Designing a minibinder against a bacterial DUF86 domain-containing protein

Our target was a bacterial DUF86 domain-containing protein, with this sequence: MPSRSWQFRIDDIVEAINKIERYTYGIDFASWQNDEKTVDAVIRNLEVIGEASSHLPIEIQEQYEDVPWGMMKGIRNILAHEYFGVDLEIVWKTVKEDLPILKKRLL

The starting binder was: MSKKLSKEEAEKLLEEIKELYEEGKEKREKVIKKIEEKGNDEELIVLANFYQRLMEILASIYKSIEEREKQ

Backbone model:
């Protein structure tokens, strides 16, 4: 009997962050924003993070009470409807400044 | 020739964004209050910044939808 179904959700989040880091490694914002495939790949993995967050049991979310799980789920829902409206500079800051900290918290 | 959300869908989405933004603002304010009580705890500062970033994402999407509804 699997005793770690919620652990797969944490692993999915960490792996999505790792993918984003690989896709943006060694390039700057100007290069990234003009590479439509890589922009799309980053946004898709942000949605993976939010989707996985929405599936964590509440007792697991409480172990990481300083992570904004509800907002991450809410942002994923909004991105699914309005992907093209997001400001890429803000996404870039999220990727470079915020996701490494989230990953460290989840490791 | 517009491939936009219907007016009703856009209004609903704007309200959902506004509600989530206000939730983030409230939660960020609670984190700031904890910083005032505990001093400059770096983990709390990072969390406050994380809420602020999520609010900025929401605001940018809100503005984008709002501008398209004026066309």

All the structures and binding effects here were predicted by computation rather than measured.

The first step modeled E56→D with I57→L, in the binder's second helix, and the pair appeared to enhance binding. Isoleucine 57 had rested against target I90, and leucine reached target I75 as well, while the shorter aspartate at 56 drew back from I90. Bridging these hydrophobic side chains may have helped, though we cannot credit either change alone. This design became the baseline.

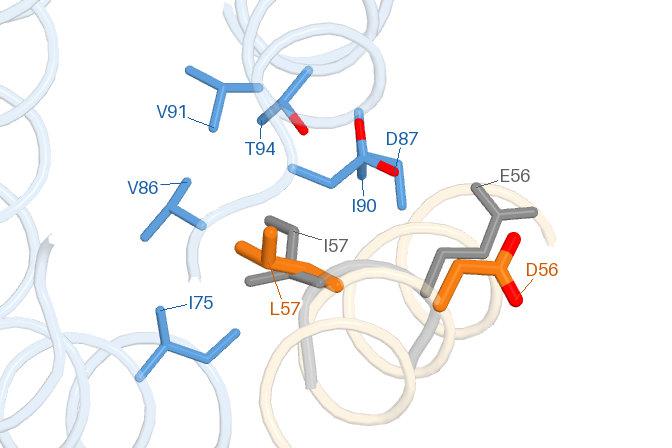
Here are I57→L and E56→D near target I75 and I90, with old side chains gray, new ones orange and target residues blue. Throughout, dashed lines are the polar contacts of just the one model drawn; only those that persist from model to model count as bonds in the text.

With L47→S and F50→Y, earlier in that helix, predicted recognition of the target was about equal to the baseline's. Serine gave up target P68 but hydrogen-bonded to the backbone of D66, and tyrosine bonded to the backbone of target L102. Perhaps the new bonds only offset lost hydrophobic packing. Neither change was kept.

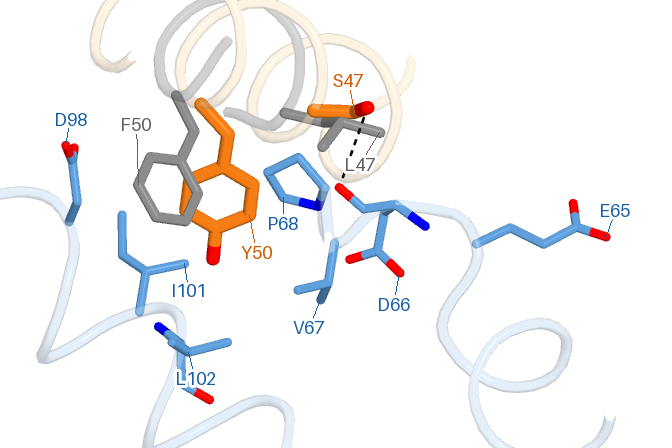
L47→S and F50→Y are shown with target D66, P68, D98 and L102.

For R53→Q with I61→A, also in the second helix, the predicted effect on binding was unfavorable. Arginine's salt bridges to target E97 and D98 became hydrogen bonds from a neutral glutamine. Isoleucine had nestled against target I78, E82 and V86, whereas alanine hardly reached the surface. Losing either the charge or the bulk could explain the result, and the baseline stood.

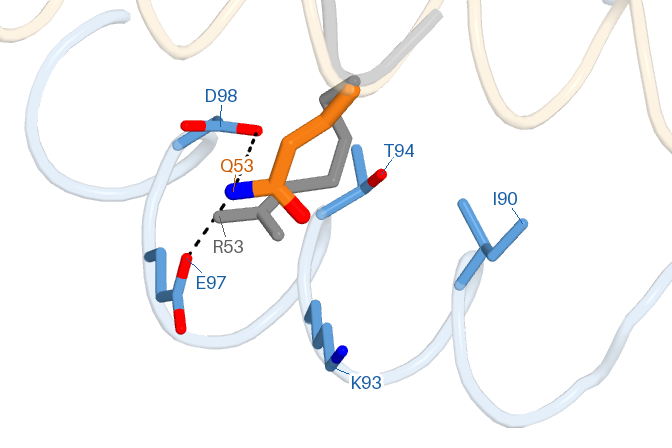
R53→Q is shown beside target K93, E97 and D98.

Next, L47→F was modeled alone, and it appeared to strengthen binding. Leucine had touched target D66 and P68. The phenyl ring left P68, kept D66 and extended to V67, I101, L102 and R105, probably filling a largely hydrophobic space between the target's loop and helix. This change joined the baseline.

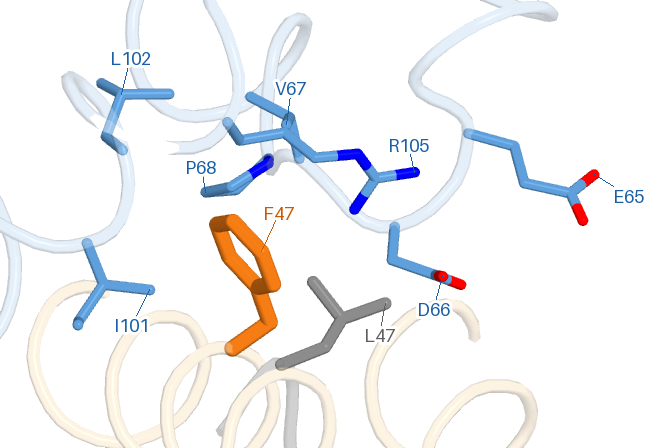
L47→F is shown among target D66, V67, I101, L102 and R105.

In the S2→P variant, computed recognition roughly matched the baseline's. Neither residue made lasting contact with the target from this loop at the binder's amino terminus, and serine stayed.

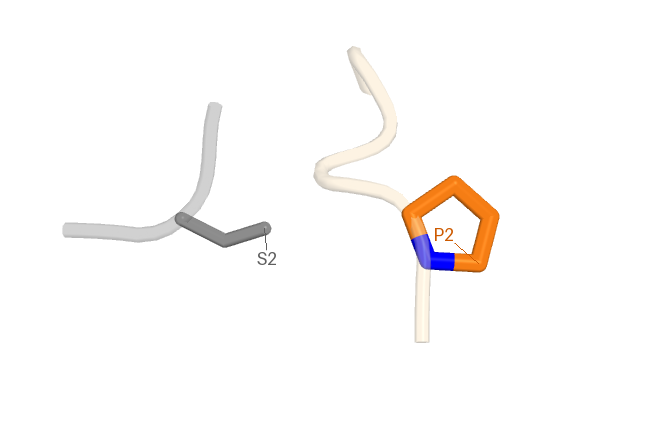
For S2→P, the old binder is laid onto the new pose, with no target residue near enough to draw.

The prediction for L44→K with F47→R, both in the second helix, was unfavorable for binding. Lysine lost leucine's contact with target D66. Arginine formed a salt bridge to D66, but surrendered the ring's hydrophobic contacts and brought positive charge close to target R105. The bridge apparently could not repay those costs, and both changes were dropped.

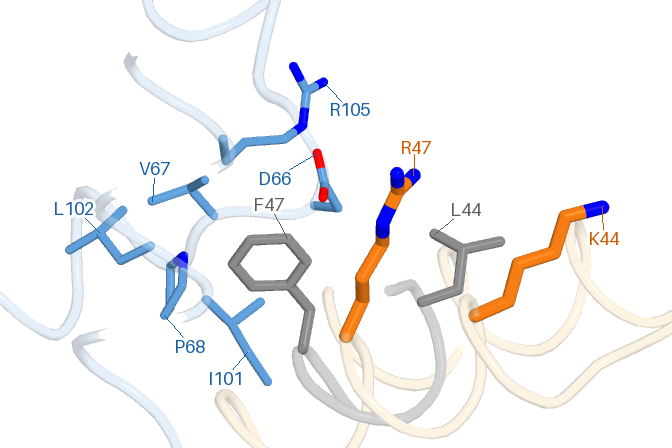
L44→K and F47→R are shown with target D66, I101, L102 and R105.

Modeling D56→R appeared to leave binding essentially unaffected. Arginine lay against target I90, which aspartate had only grazed. Since even reversing the charge mattered so little, this position seems permissive. The baseline kept aspartate.

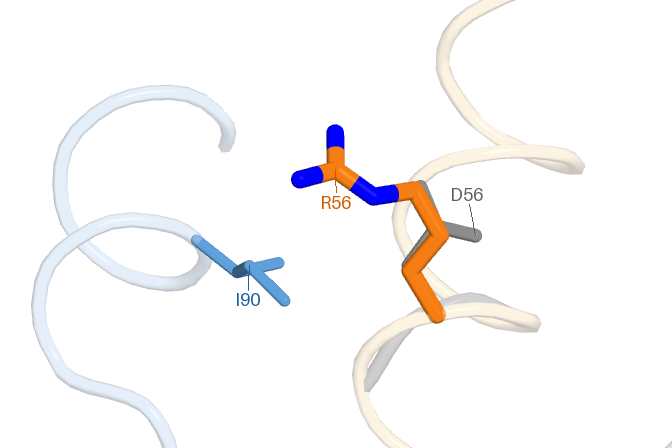
D56→R is shown next to target I90.

With N40→G in a binder loop and S64→K in the second helix, predicted recognition was about level with the baseline's. Position 40 had no stable target contact either way. Lysine settled against target G85, which serine had brushed, while binder I61 lost target V86. That looks like an even trade, and neither change carried forward.

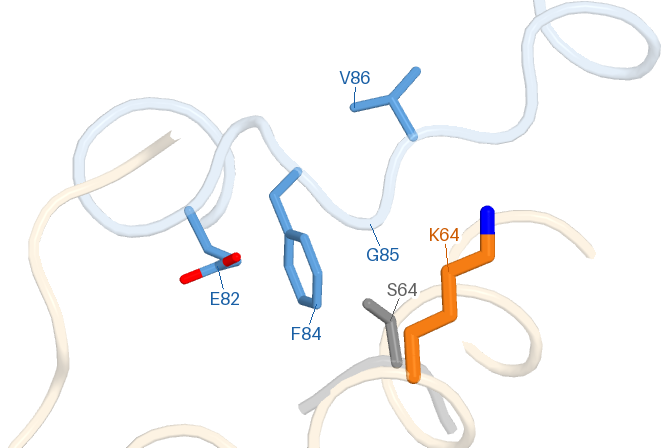
S64→K is shown near target E82, G85 and V86.

For Y51→F with M55→Y, midway along the second helix, the computed effect on binding was strongly unfavorable. Phenylalanine retained the packing against target V67, P68 and M71 but, lacking a hydroxyl, lost the hydrogen bond to V67's backbone. Position 55 only skimmed target M71 before and after, and binder L20 lost hold of M71. These contacts do not readily explain so large a drop. The pair was discarded.

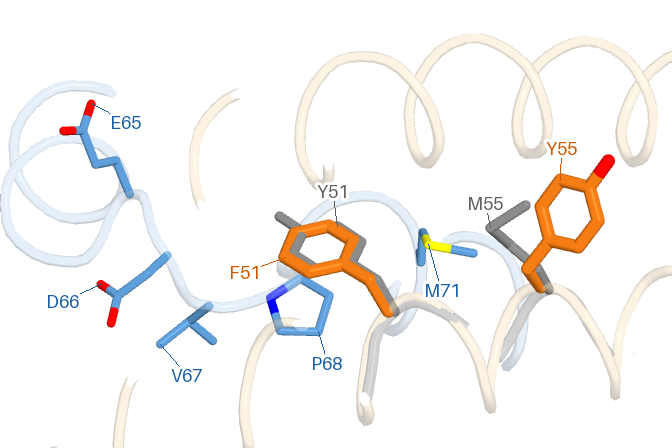
Y51→F and M55→Y are shown with target V67, P68 and M71.

The next step modeled L20→F and V31→H, in the binder's first helix, and they appeared to impair binding. Phenylalanine stayed against target G74 but lost M71, while histidine added a hydrogen bond to target D66. Elsewhere, binder L44, F47 and F50 lost contact with target D66, L102 and T94, respectively. The larger side chains may have disturbed the second helix's fit. The baseline remained.

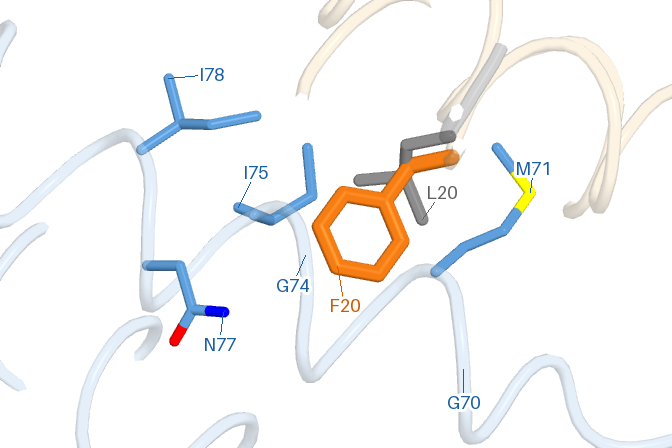
L20→F is shown near target M71, G74 and I78.

In the variant with Y51→D and R68→N, both in the second helix, predicted recognition was far poorer than the baseline's. Aspartate lost tyrosine's packing and its bond to the backbone of target V67, and asparagine lost the salt bridge to target E82. The binder also shifted, pulling its L20 off target M71 and G74. Putting a small, charged residue against a hydrophobic patch was plausibly costly, though the lost bridge may share the blame. Neither change survived.

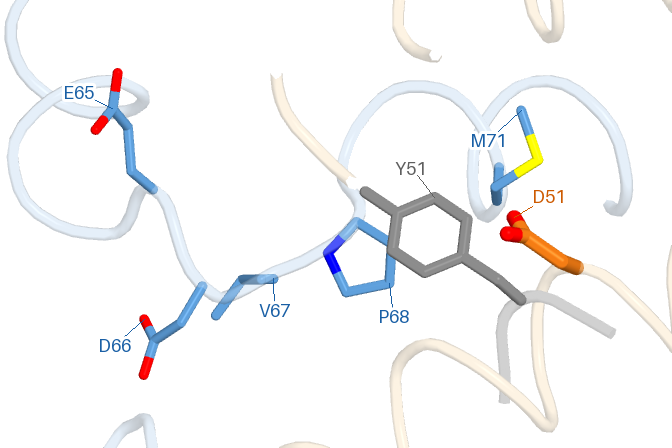
Y51→D is shown beside target D66, V67, P68 and M71.

When F50→M was modeled, binding appeared much the same. Methionine preserved the contacts with target P68, M72 and D98, though not T94, so a flexible hydrophobic chain could apparently stand in for the ring. Phenylalanine stayed in the baseline.

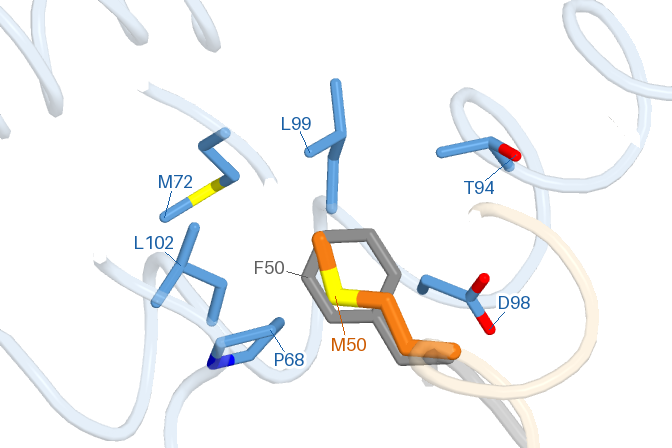
F50→M is shown among target P68, M72, T94 and D98.

With F50→M joined by E36→K in the first helix, computed recognition was again close to the baseline's. Methionine made the same contacts as in the previous step, and neither glutamate nor lysine at 36 engaged the target steadily. Both changes were set aside.

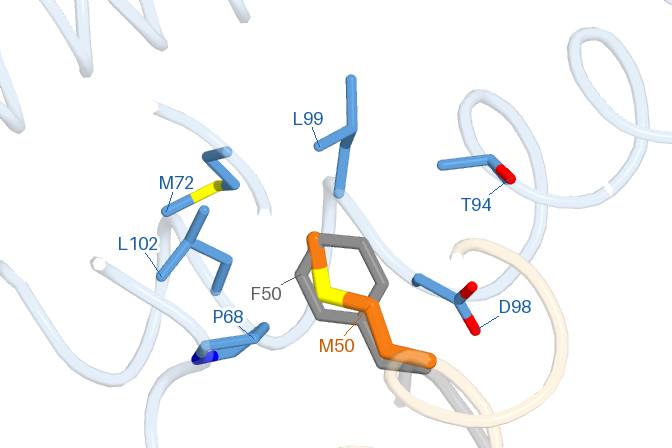
F50→M in this variant is shown with target P68, M72 and D98.

For I65→Q, late in the second helix, the predicted effect on binding was essentially null. Binder positions 65 and 61 both stopped touching target E82, which suggests that this packing contributed little. Isoleucine was retained.

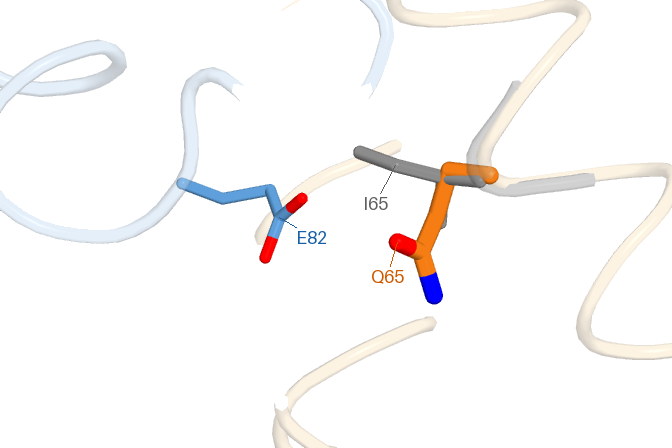
I65→Q is shown beside target E82.

Modeling L58→F, in the same helix, appeared to leave binding about where it was. Leucine had touched target I75, and the ring added M71 and I78. However, binder L20 lost M71 and binder L57 lost I75, so the ring may simply have taken over its neighbors' work. The baseline held.

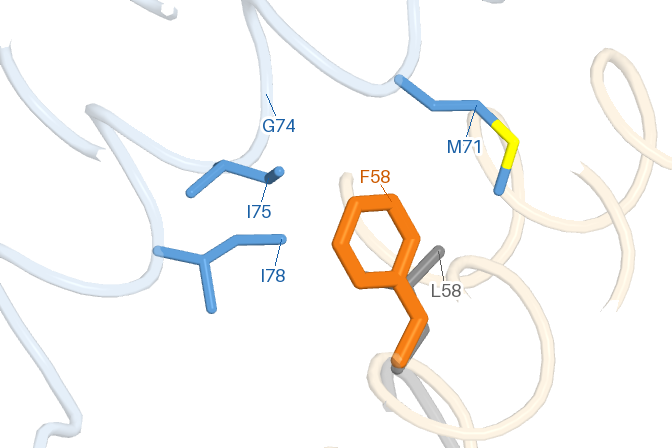
L58→F is shown with target M71, I75 and I78.

With L5→K in the binder's opening loop and Y51→F, predicted recognition was about equal to the baseline's. Lysine lost only glancing contacts with target H81 and E82. Phenylalanine again lost the backbone hydrogen bond while staying against target V67, P68 and M71. This suggests that the hydroxyl was dispensable, and that the earlier large drop with Y51→F came from M55→Y or the combination. Neither change was adopted.

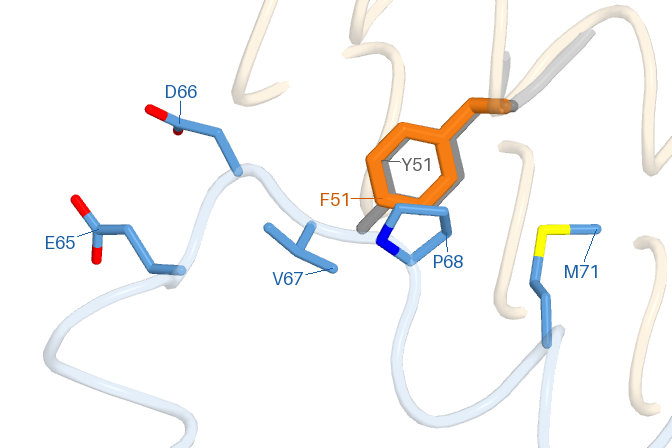
Y51→F is shown near target D66, V67, P68 and M71.

The best design overall therefore carried L47→F, E56→D and I57→L, and was predicted to bind far better than the starting binder. Its sequence was: MSKKLSKEEAEKLLEEIKELYEEGKEKREKVIKKIEEKGNDEELIVFANFYQRLMDLLASIYKSIEEREKQ

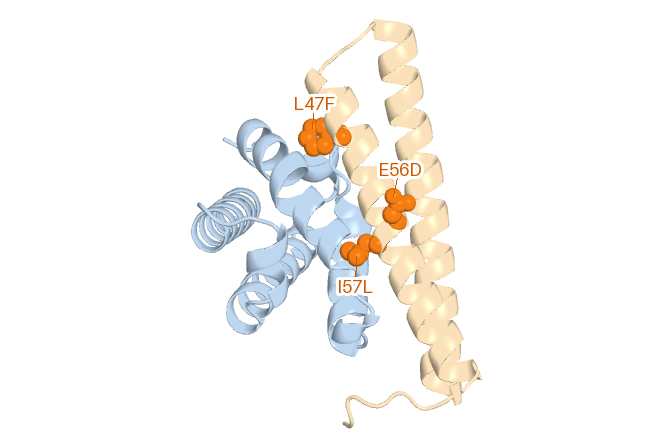
The whole final complex shows the target in pale blue, the binder in pale orange and the side chains that differ from the start as orange spheres.

So what did this target want? The predictions favored a hydrophobic face along the binder's second helix. The clearest case was phenylalanine at 47, reaching target V67, I101 and L102. An aromatic ring at 51 seemed to suit target P68 and M71, while position 50 accepted phenylalanine or methionine. Leucine at 57, favored together with aspartate at 56, spanned target I75 and I90. Binder L13, I17, L20, L54, L58 and I61 covered the target's M71, I75 and I78, although 13, 17 and 54 were never varied.

Around that face, the favored model paired opposite charges: binder R53 with target E97 and D98, binder R68 with target E82, binder K34 with target E65 and D66, and binder E43 with target R105. None of these was tested alone.

The warnings all came from paired changes. The predictions disfavored positive charges at binder 44 and 47, neutralizing 53 while shrinking 61, and enlarging 20 and 31. They were harshest on aspartate at 51 with asparagine at 68, and on tyrosine at 55 with phenylalanine at 51. Overall, they favored extending hydrophobic contact where the neighboring side chains could keep their own hold on the target.